# Minibinder design review: a Nonlabens FMN-binding protein

The target is the pyridoxamine 5'-phosphate oxidase Alr4036 family FMN-binding domain-containing protein from Nonlabens.

Target sequence: MLDDYFQDLKHELRGAMSKRNHPFKYAYLSTVDENLQPRARTIVIREVSEAMNFTIFTDSRTTKVHQLQQNPKASLLFYHNKGLRQIRVDGILEPITDPQEVKRLFQKVSSKSIKDYTTQLPPGSPIKNPDHVEYVERSENHFLPLQLTPASIELLQLKRPNHLRALYTFDNNQWQGQWLVP

Starting binder sequence: MTEIERLEEELEEVFDDYVDADGDISPEDFQAHMQLFDILFGDADDEEFAGIDELAELNKQSPFAARQQEILEKLKGEDFSPEQQELLRLVV

Modelled complex:
């Protein structure tokens, strides 16, 4: 029963990567800044491995990258509004540094979006006019893929007659499941 | 791949790339985008169709709307239901 629900959530998260507009393509990423203030934003999930590692793309100059350098603890919150299910993934979010892997992942960025990683100033920088964003075609590429290695995954499934809540923790190279009060 | 499927992929890529570039997106803008997709390409229910005027306005005001305008205009030329065409007319 616990293992069946884990395999179902794993299948859905991984399967969402090949579906258009599946709610689990997107998550709210939580990070902690240097003052222990929680910060959050929407992100796109780019890959989910068999080991349940999550890959996202970002710009190396963003505040989230600075926060992760100081504290790599992060959470992903997924919500499926029609299926009435929530998945929370807690773990460690770190840069992918292997040059071959970074090159492979950068090939997934569309040609129309390559310039977003080559702006003169970082995303979120103050500007006087929205038309004043400068791009540098031959300057540094700021593409940075990140990987979340999960420590725990929590499932909440609203359903009748009984709602389900399960916590899965990674221990001794295995996922261990535990039922919780919904 | 159909022309609708190709345009759907382009529309999603614009949104995904905006999010990847750390674009500012409110929960309201995000949900409005997901509802637009569900109505045009997915399994929208009757409740979602009932609110298309408000949905169109939210999508039109979104910070990524200009990036999607050309694609939405091309979608108007495709074979959609009268209700879907009304949404496309309102959002463009």
């Amino acid at each position: 029963m616990l293992d069946d629900y884990f395999q179902d959530l794993k299948h859905e998260l991984r399967g969402a990567m090949s579906k258009r507009n599946h709610p689990f393509k997107y998550a709210y990423l939580s990070t902690v800044d240097e003052n222990l203030q929680p910060r959050a934003r929407t992100i796109v999930i780019r890959e989910v491995s068999e080991a349940m590692n999550f890959t996202i793309f970002t710009d190396s100059r963003t505040t989230k990258v600075h926060q992760l350098q100081q504290n790599p603890k992060a959470s992903l919150l997924f919500y499926h509004n029609k299926g009435l299910r929530q998945i929370r993934v807690d773990g460690i979010l770190e840069p992918i540094t292997d040059p071959q892997e970074v090159k492979r992942l950068f090939q997934k960025v569309s040609s129309k979006s390559i310039k977003d990683y080559t702006t003169q100033l970082p995303p979120g920088s103050p500007i006087k006019n929205p038309d004043h964003v400068e791009y540098v075609e031959r300057s540094e590429n700021h593409f940075l893929p990140l990987q979340l290695t999960p420590a725990s995954i929590e499932l909440l499934q609203l359903k009748r007659p009984n709602h389900l809540r399960a916590l899965y923790t990674f221990d001794n190279n295995q996922w261990q499941g535990q039922w919780l009060v919904p | 791949m159909t022309e609708i499927e190709r345009l759907e992929e382009e529309l999603e890529e614009v949104f995904d790339d905006y999010v990847d570039a750390d674009g500012d997106i409110s929960p309201e803008d995000f949900q409005a985008h997901m509802q637009l997709f569900d109505i045009l390409f997915g399994d929208a229910d009757d409740e979602e169709f009932a609110g298309i005027d408000e949905l169109a306005e939210l999508n039109k005001q979104s910070p990524f709307a200009a990036r999607q305008q050309e694609i939405l205009e091309k979608l108007k030329g495709e074979d959609f239901s009268p209700e879907q065409q009304e949404l496309l007319r309102l959002v463009v």

All structures and outcomes here are computed predictions, and none has been confirmed by experiment.

## Helix 1 beside target Arg46, and the loop near target Lys82

The first design mutates binder aspartate 17 to threonine, and predicted affinity falls sharply against the starting sequence, which remains the reference, the best design so far. Asp17 forms a salt bridge with target Arg46 and hydrogen bonds with target Ser110 and Ser113. The variant cannot be placed reliably, but a neutral threonine presumably cannot sustain that network.

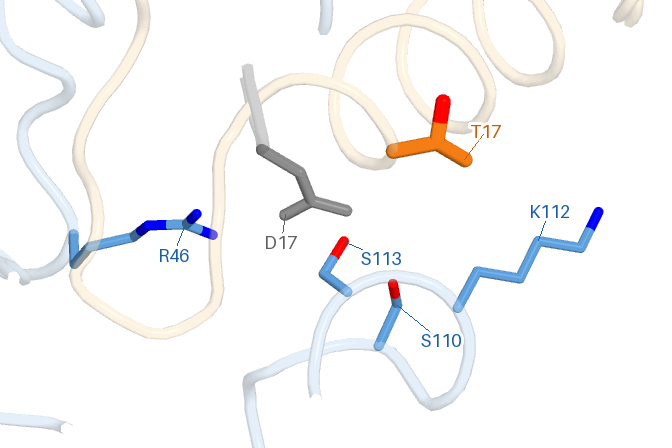
Aspartate 17 to threonine, overlaid on the reference pose, with the old side chain gray, the new one orange, and target Arg46, Ser110, Lys112 and Ser113 blue. Each close-up shows one of several predicted models, with close polar atoms joined by dashes; the text counts only contacts that most of the models share.

Changing alanine 44 to methionine in a binder loop is predicted to be damaging. Ala44 only grazes target Lys82, and the variant has no dependable modelled placement, so the contacts leave the loss unexplained.

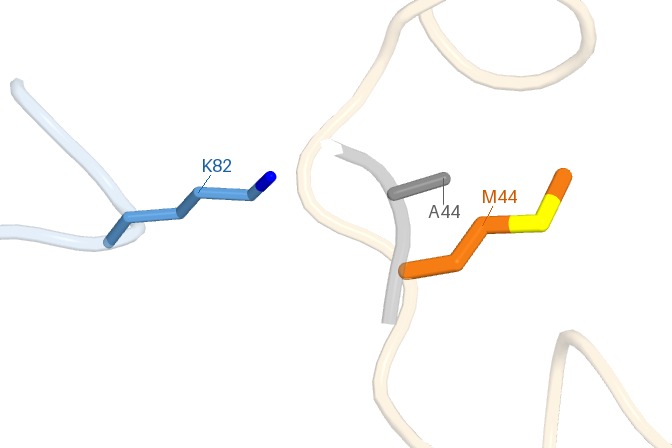
Alanine 44 to methionine, overlaid on the reference pose beside target Lys82.

## The surface around target Tyr26

With phenylalanine 30 mutated to leucine in binder helix 2, predicted binding is improved, and this design becomes the reference. Phe30 rests against target Tyr26 and Thr42, whereas leucine keeps only Tyr26. Binder Ile25 now meets Thr42, and binder Asp20 reaches target Phe57, while one hydrogen bond forms and others break elsewhere. The smaller side chain may let its neighbours settle closer.

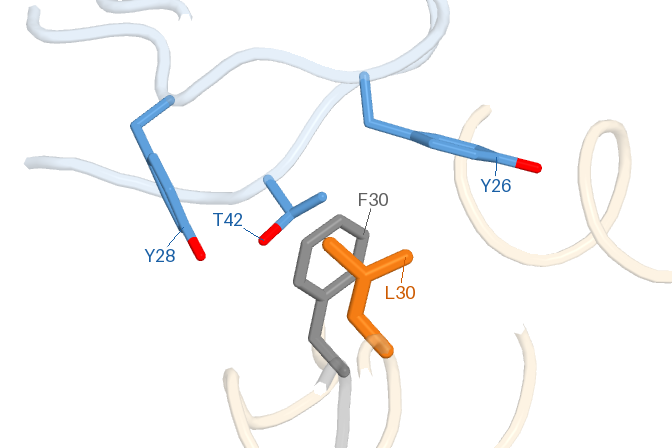
Phenylalanine 30 to leucine, with target Tyr26, Tyr28 and Thr42.

Mutating aspartate 16 to leucine in binder helix 1 is expected to enhance affinity, and the change is carried forward. Asp16 pairs with target Lys25, hydrogen bonds to target Tyr26 and touches target Val44. Leucine gives up the polar interactions and lies against Tyr26 and Val44, suggesting that covering this patch with hydrocarbon is worth more than the charge pair.

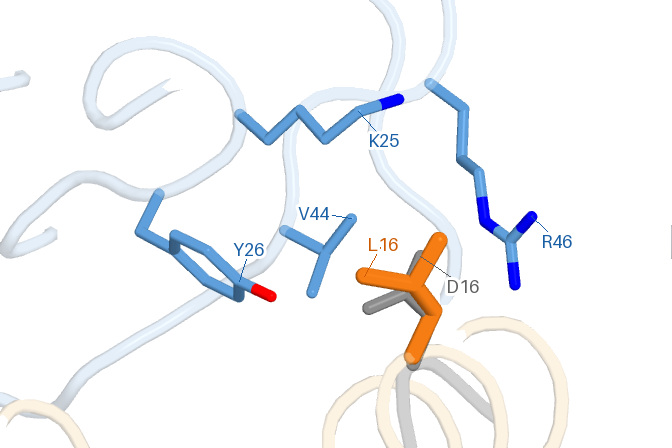
Aspartate 16 to leucine, with target Lys25, Tyr26, Val44 and Arg46.

When the binder goes from leucine 16 to tyrosine, predicted affinity falls. The ring retains target Tyr26 and Val44 and adds Arg46, but contacts shift along the helix: binder Glu9 loses target Arg20, while binder Glu8 gains a salt bridge to it. The extra bulk may push the helix into a less favorable position.

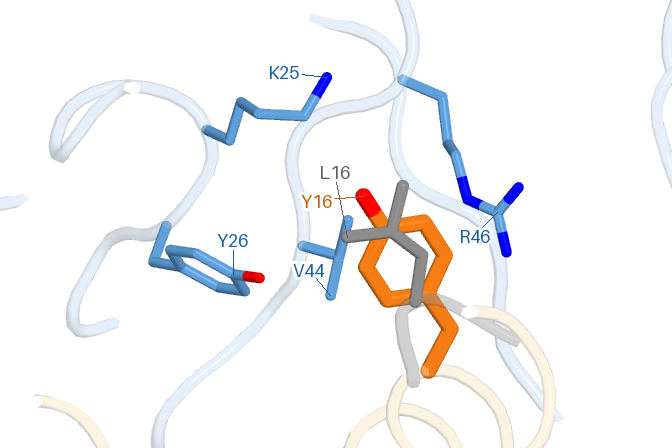
Leucine 16 to tyrosine, beside target Lys25, Tyr26, Val44 and Arg46.

The mutation of leucine 16 to glutamate is predicted to be highly damaging, so the binder keeps Leu16. Glutamate makes salt bridges with target Lys25 and Arg46 and still meets Val44, but leaves Tyr26. Those charge pairs apparently do not repay the lost nonpolar contact and the cost of stripping water from a carboxylate.

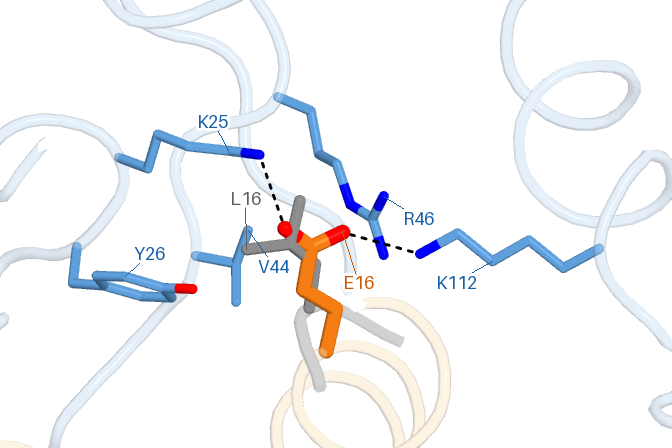
Leucine 16 to glutamate, with target Lys25, Tyr26, Val44, Arg46 and Lys112.

## The two ends of the helix 1 contact surface

Binder glutamate 9 to tyrosine is expected to reduce affinity greatly. Glu9 both lies along target Arg20 and forms a salt bridge with it. Tyrosine preserves the contact without the charge, which points to electrostatic attraction as the useful contribution here.

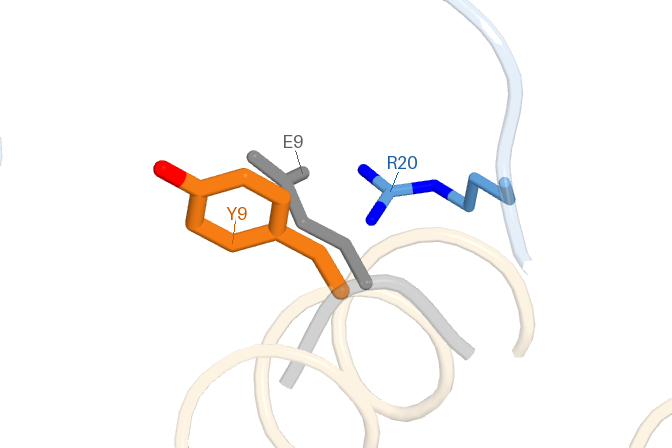
Glutamate 9 to tyrosine, next to target Arg20.

Changing binder aspartate 22 to glutamine is predicted to be advantageous, and Gln22 joins Leu16 and Leu30 in the reference. Asp22 contacts target Thr62 and pairs with Lys64, whereas glutamine merely brushes target Asp116 and Pro123. These contacts do not account for the gain, although removing a negative charge near Asp116 might help.

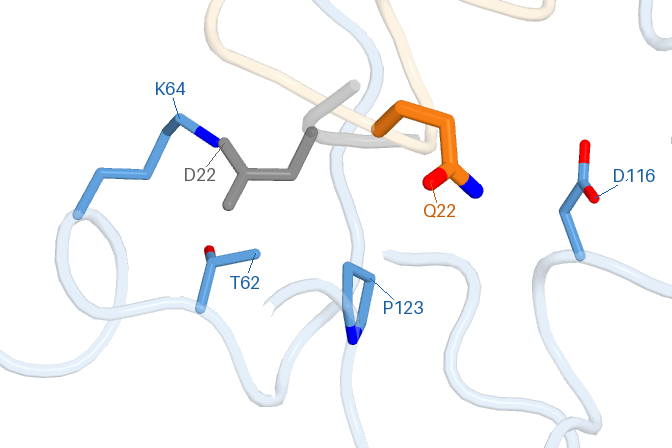
Aspartate 22 to glutamine, with target Thr62, Lys64, Asp116 and Pro123.

## The target strand from Thr42 to Val44

On mutation of binder valine 19 to alanine, predicted binding is strongly reduced. Valine sits against target Thr42, Ile43 and Val44, while alanine's single methyl hardly reaches Val44. The adjoining binder loop gains backbone hydrogen bonds through Gly23 and Ile25, but these seem unable to replace the packing on the strand.

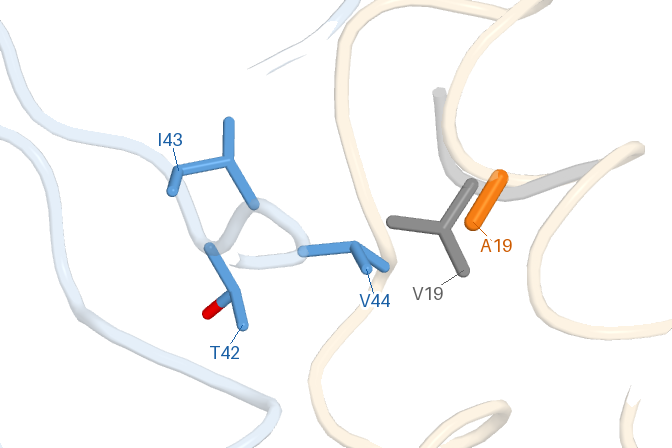
Valine 19 to alanine, with target Thr42, Ile43 and Val44.

Valine 19 to isoleucine is predicted to be tolerated, with about the same outcome as the reference, which keeps valine. Isoleucine holds target Ile43 and Val44 and exchanges Thr42 for Tyr26. Either branched hydrophobic side chain appears large enough to cover this spot.

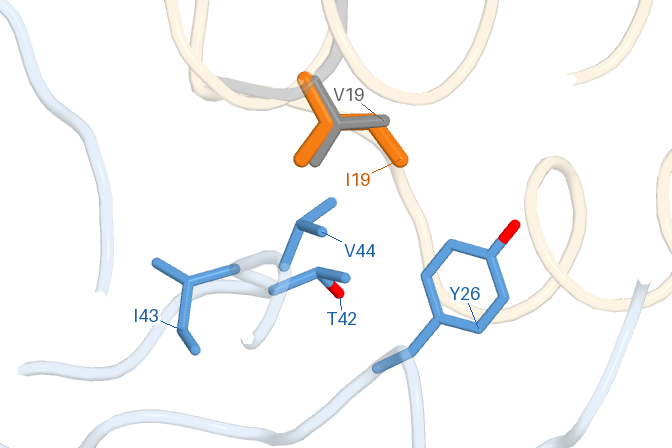
Valine 19 to isoleucine, with target Tyr26, Thr42, Ile43 and Val44.

## Around target Lys82 and Arg46

In helix 2, binder aspartate 38 to isoleucine makes predicted affinity fall steeply. The salt bridge to target Lys82 gives way to a faint contact with target Asn21. Target Arg20 also loses its salt bridge with binder Glu12 and its contact with binder Phe37, though it pairs with Glu8. This design alone cannot separate the lost charge from a poor fit of isoleucine.

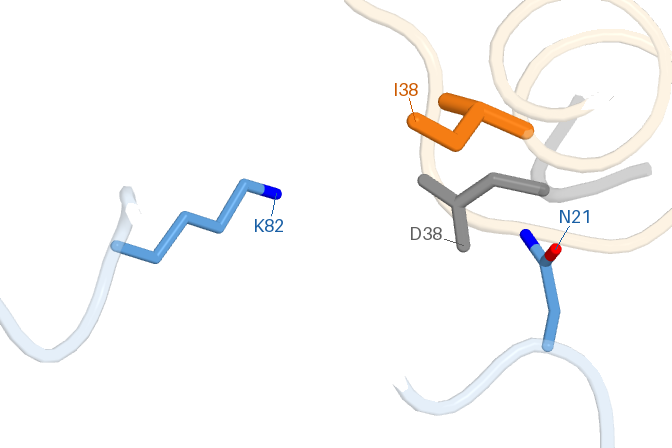
Aspartate 38 to isoleucine, with target Asn21 and Lys82.

Mutating binder aspartate 17 to isoleucine is predicted to be severely damaging. In the current reference, Asp17 pairs with target Arg46, contacts Val109, and hydrogen bonds to Ser113 and to both the side chain and backbone of Ser110. Isoleucine only leans on Ser113. Together with the threonine result, this suggests a site suited to a carboxylate that can accept several hydrogen bonds.

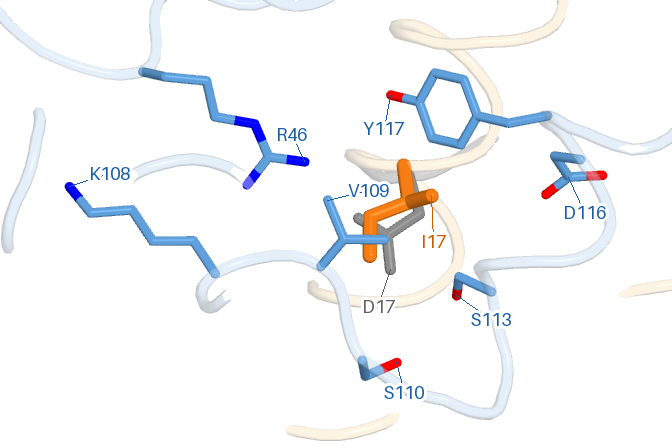
Aspartate 17 to isoleucine, among target Arg46, Lys108, Val109, Ser110, Ser113, Asp116 and Tyr117.

Leucine 16 to glutamate, now in the binder carrying Gln22, is expected to reduce affinity, though less steeply than before. Glutamate again trades contact with target Tyr26 for salt bridges to Lys25 and Arg46. The predicted preference for leucine thus holds in both backgrounds.

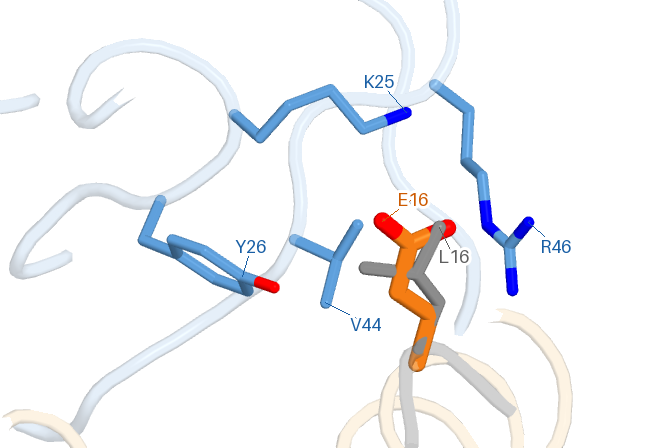
Leucine 16 to glutamate, beside target Lys25, Tyr26, Val44 and Arg46.

## Helix 2 and the loop leading into it

With binder glycine 23 changed to tyrosine, predicted binding is reduced. Gly23 lightly touches target Thr42, and the tyrosine finds no lasting partner. Glycine may allow a backbone turn that tyrosine adopts less easily, but the contacts do not establish this.

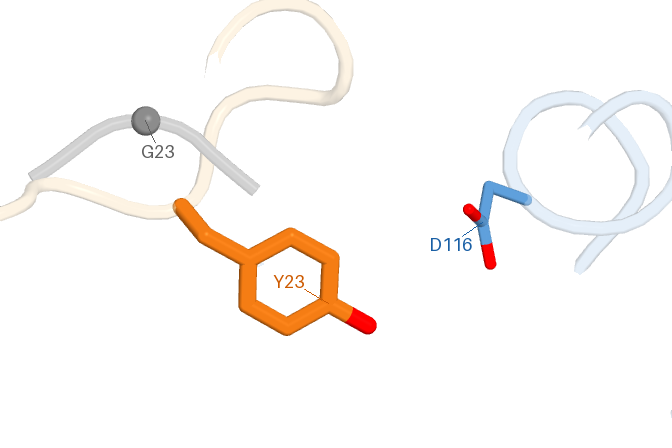
Glycine 23 to tyrosine, shown with target Asp116.

Binder aspartate 38 to glutamine leaves predicted binding essentially unchanged, and the reference retains aspartate. Glutamine loses the salt bridge and only skims target Asn21 and Lys82. The charge pair therefore looks dispensable, and isoleucine's penalty more plausibly comes from its nonpolar character or branched shape.

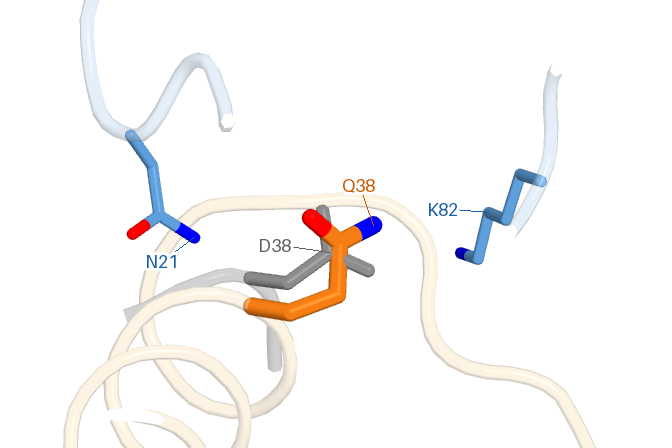
Aspartate 38 to glutamine, with target Asn21 and Lys82.

## Around target Phe57 and Asp116

When binder aspartate 20 is mutated to valine, predicted affinity falls a long way. Asp20 supplies a second salt bridge to target Arg46 and rests against target Phe57. The variant's placement is uncertain, but valine cannot pair with arginine, so losing that interaction is a likely cause.

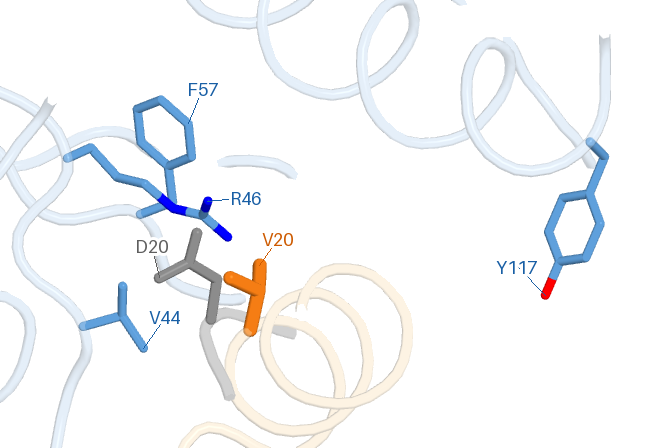
Aspartate 20 to valine, with target Val44, Arg46, Phe57 and Tyr117.

In binder helix 4, arginine 67 to phenylalanine is expected to reduce affinity sharply. Arg67 forms a salt bridge with target Asp116, whereas phenylalanine makes no consistent contact with the target. A long, positive side chain seems to suit this acidic partner far better than a neutral ring.

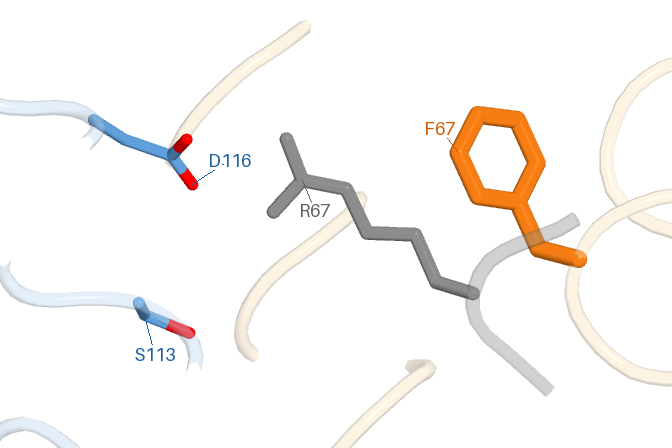
Arginine 67 to phenylalanine, with target Ser113 and Asp116.

## The whole interface

The best design combines phenylalanine 30 to leucine, aspartate 16 to leucine and aspartate 22 to glutamine. Its predicted binding is greatly improved over the start, and its interface is modelled with confidence.

Final binder sequence: MTEIERLEEELEEVFLDYVDAQGDISPEDLQAHMQLFDILFGDADDEEFAGIDELAELNKQSPFAARQQEILEKLKGEDFSPEQQELLRLVV

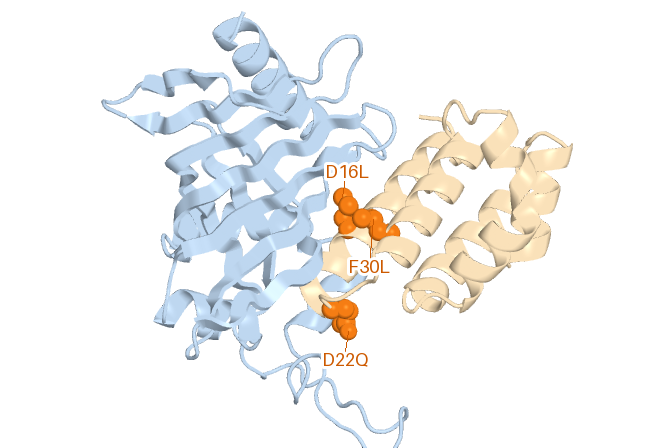
The final complex, with the target pale blue, the binder pale orange, and side chains that differ from the start as orange spheres.

The predictions favor a nonpolar center over target Tyr26 and the Thr42 to Val44 strand. On the binder, that means leucine at 16, valine or isoleucine at 19, and leucine in preference to phenylalanine at 30. Acidic residues or tyrosine at 16, and alanine at 19, are best avoided.

Around that center, the predictions favor specific charge pairs: binder Asp17 and Asp20 with target Arg46, binder Glu9 near target Arg20, and binder Arg67 with target Asp116. Asp17 also engages target Ser110 and Ser113. Every uncharged replacement tried at these four binder positions carries a large predicted cost.

Other salt bridges appear to matter less. Binder position 22 does better with glutamine than aspartate, and position 38 accepts either of those polar residues but not isoleucine. In the binder's loops, the predictions favor the small Gly23 and Ala44 over the bulkier replacements tried.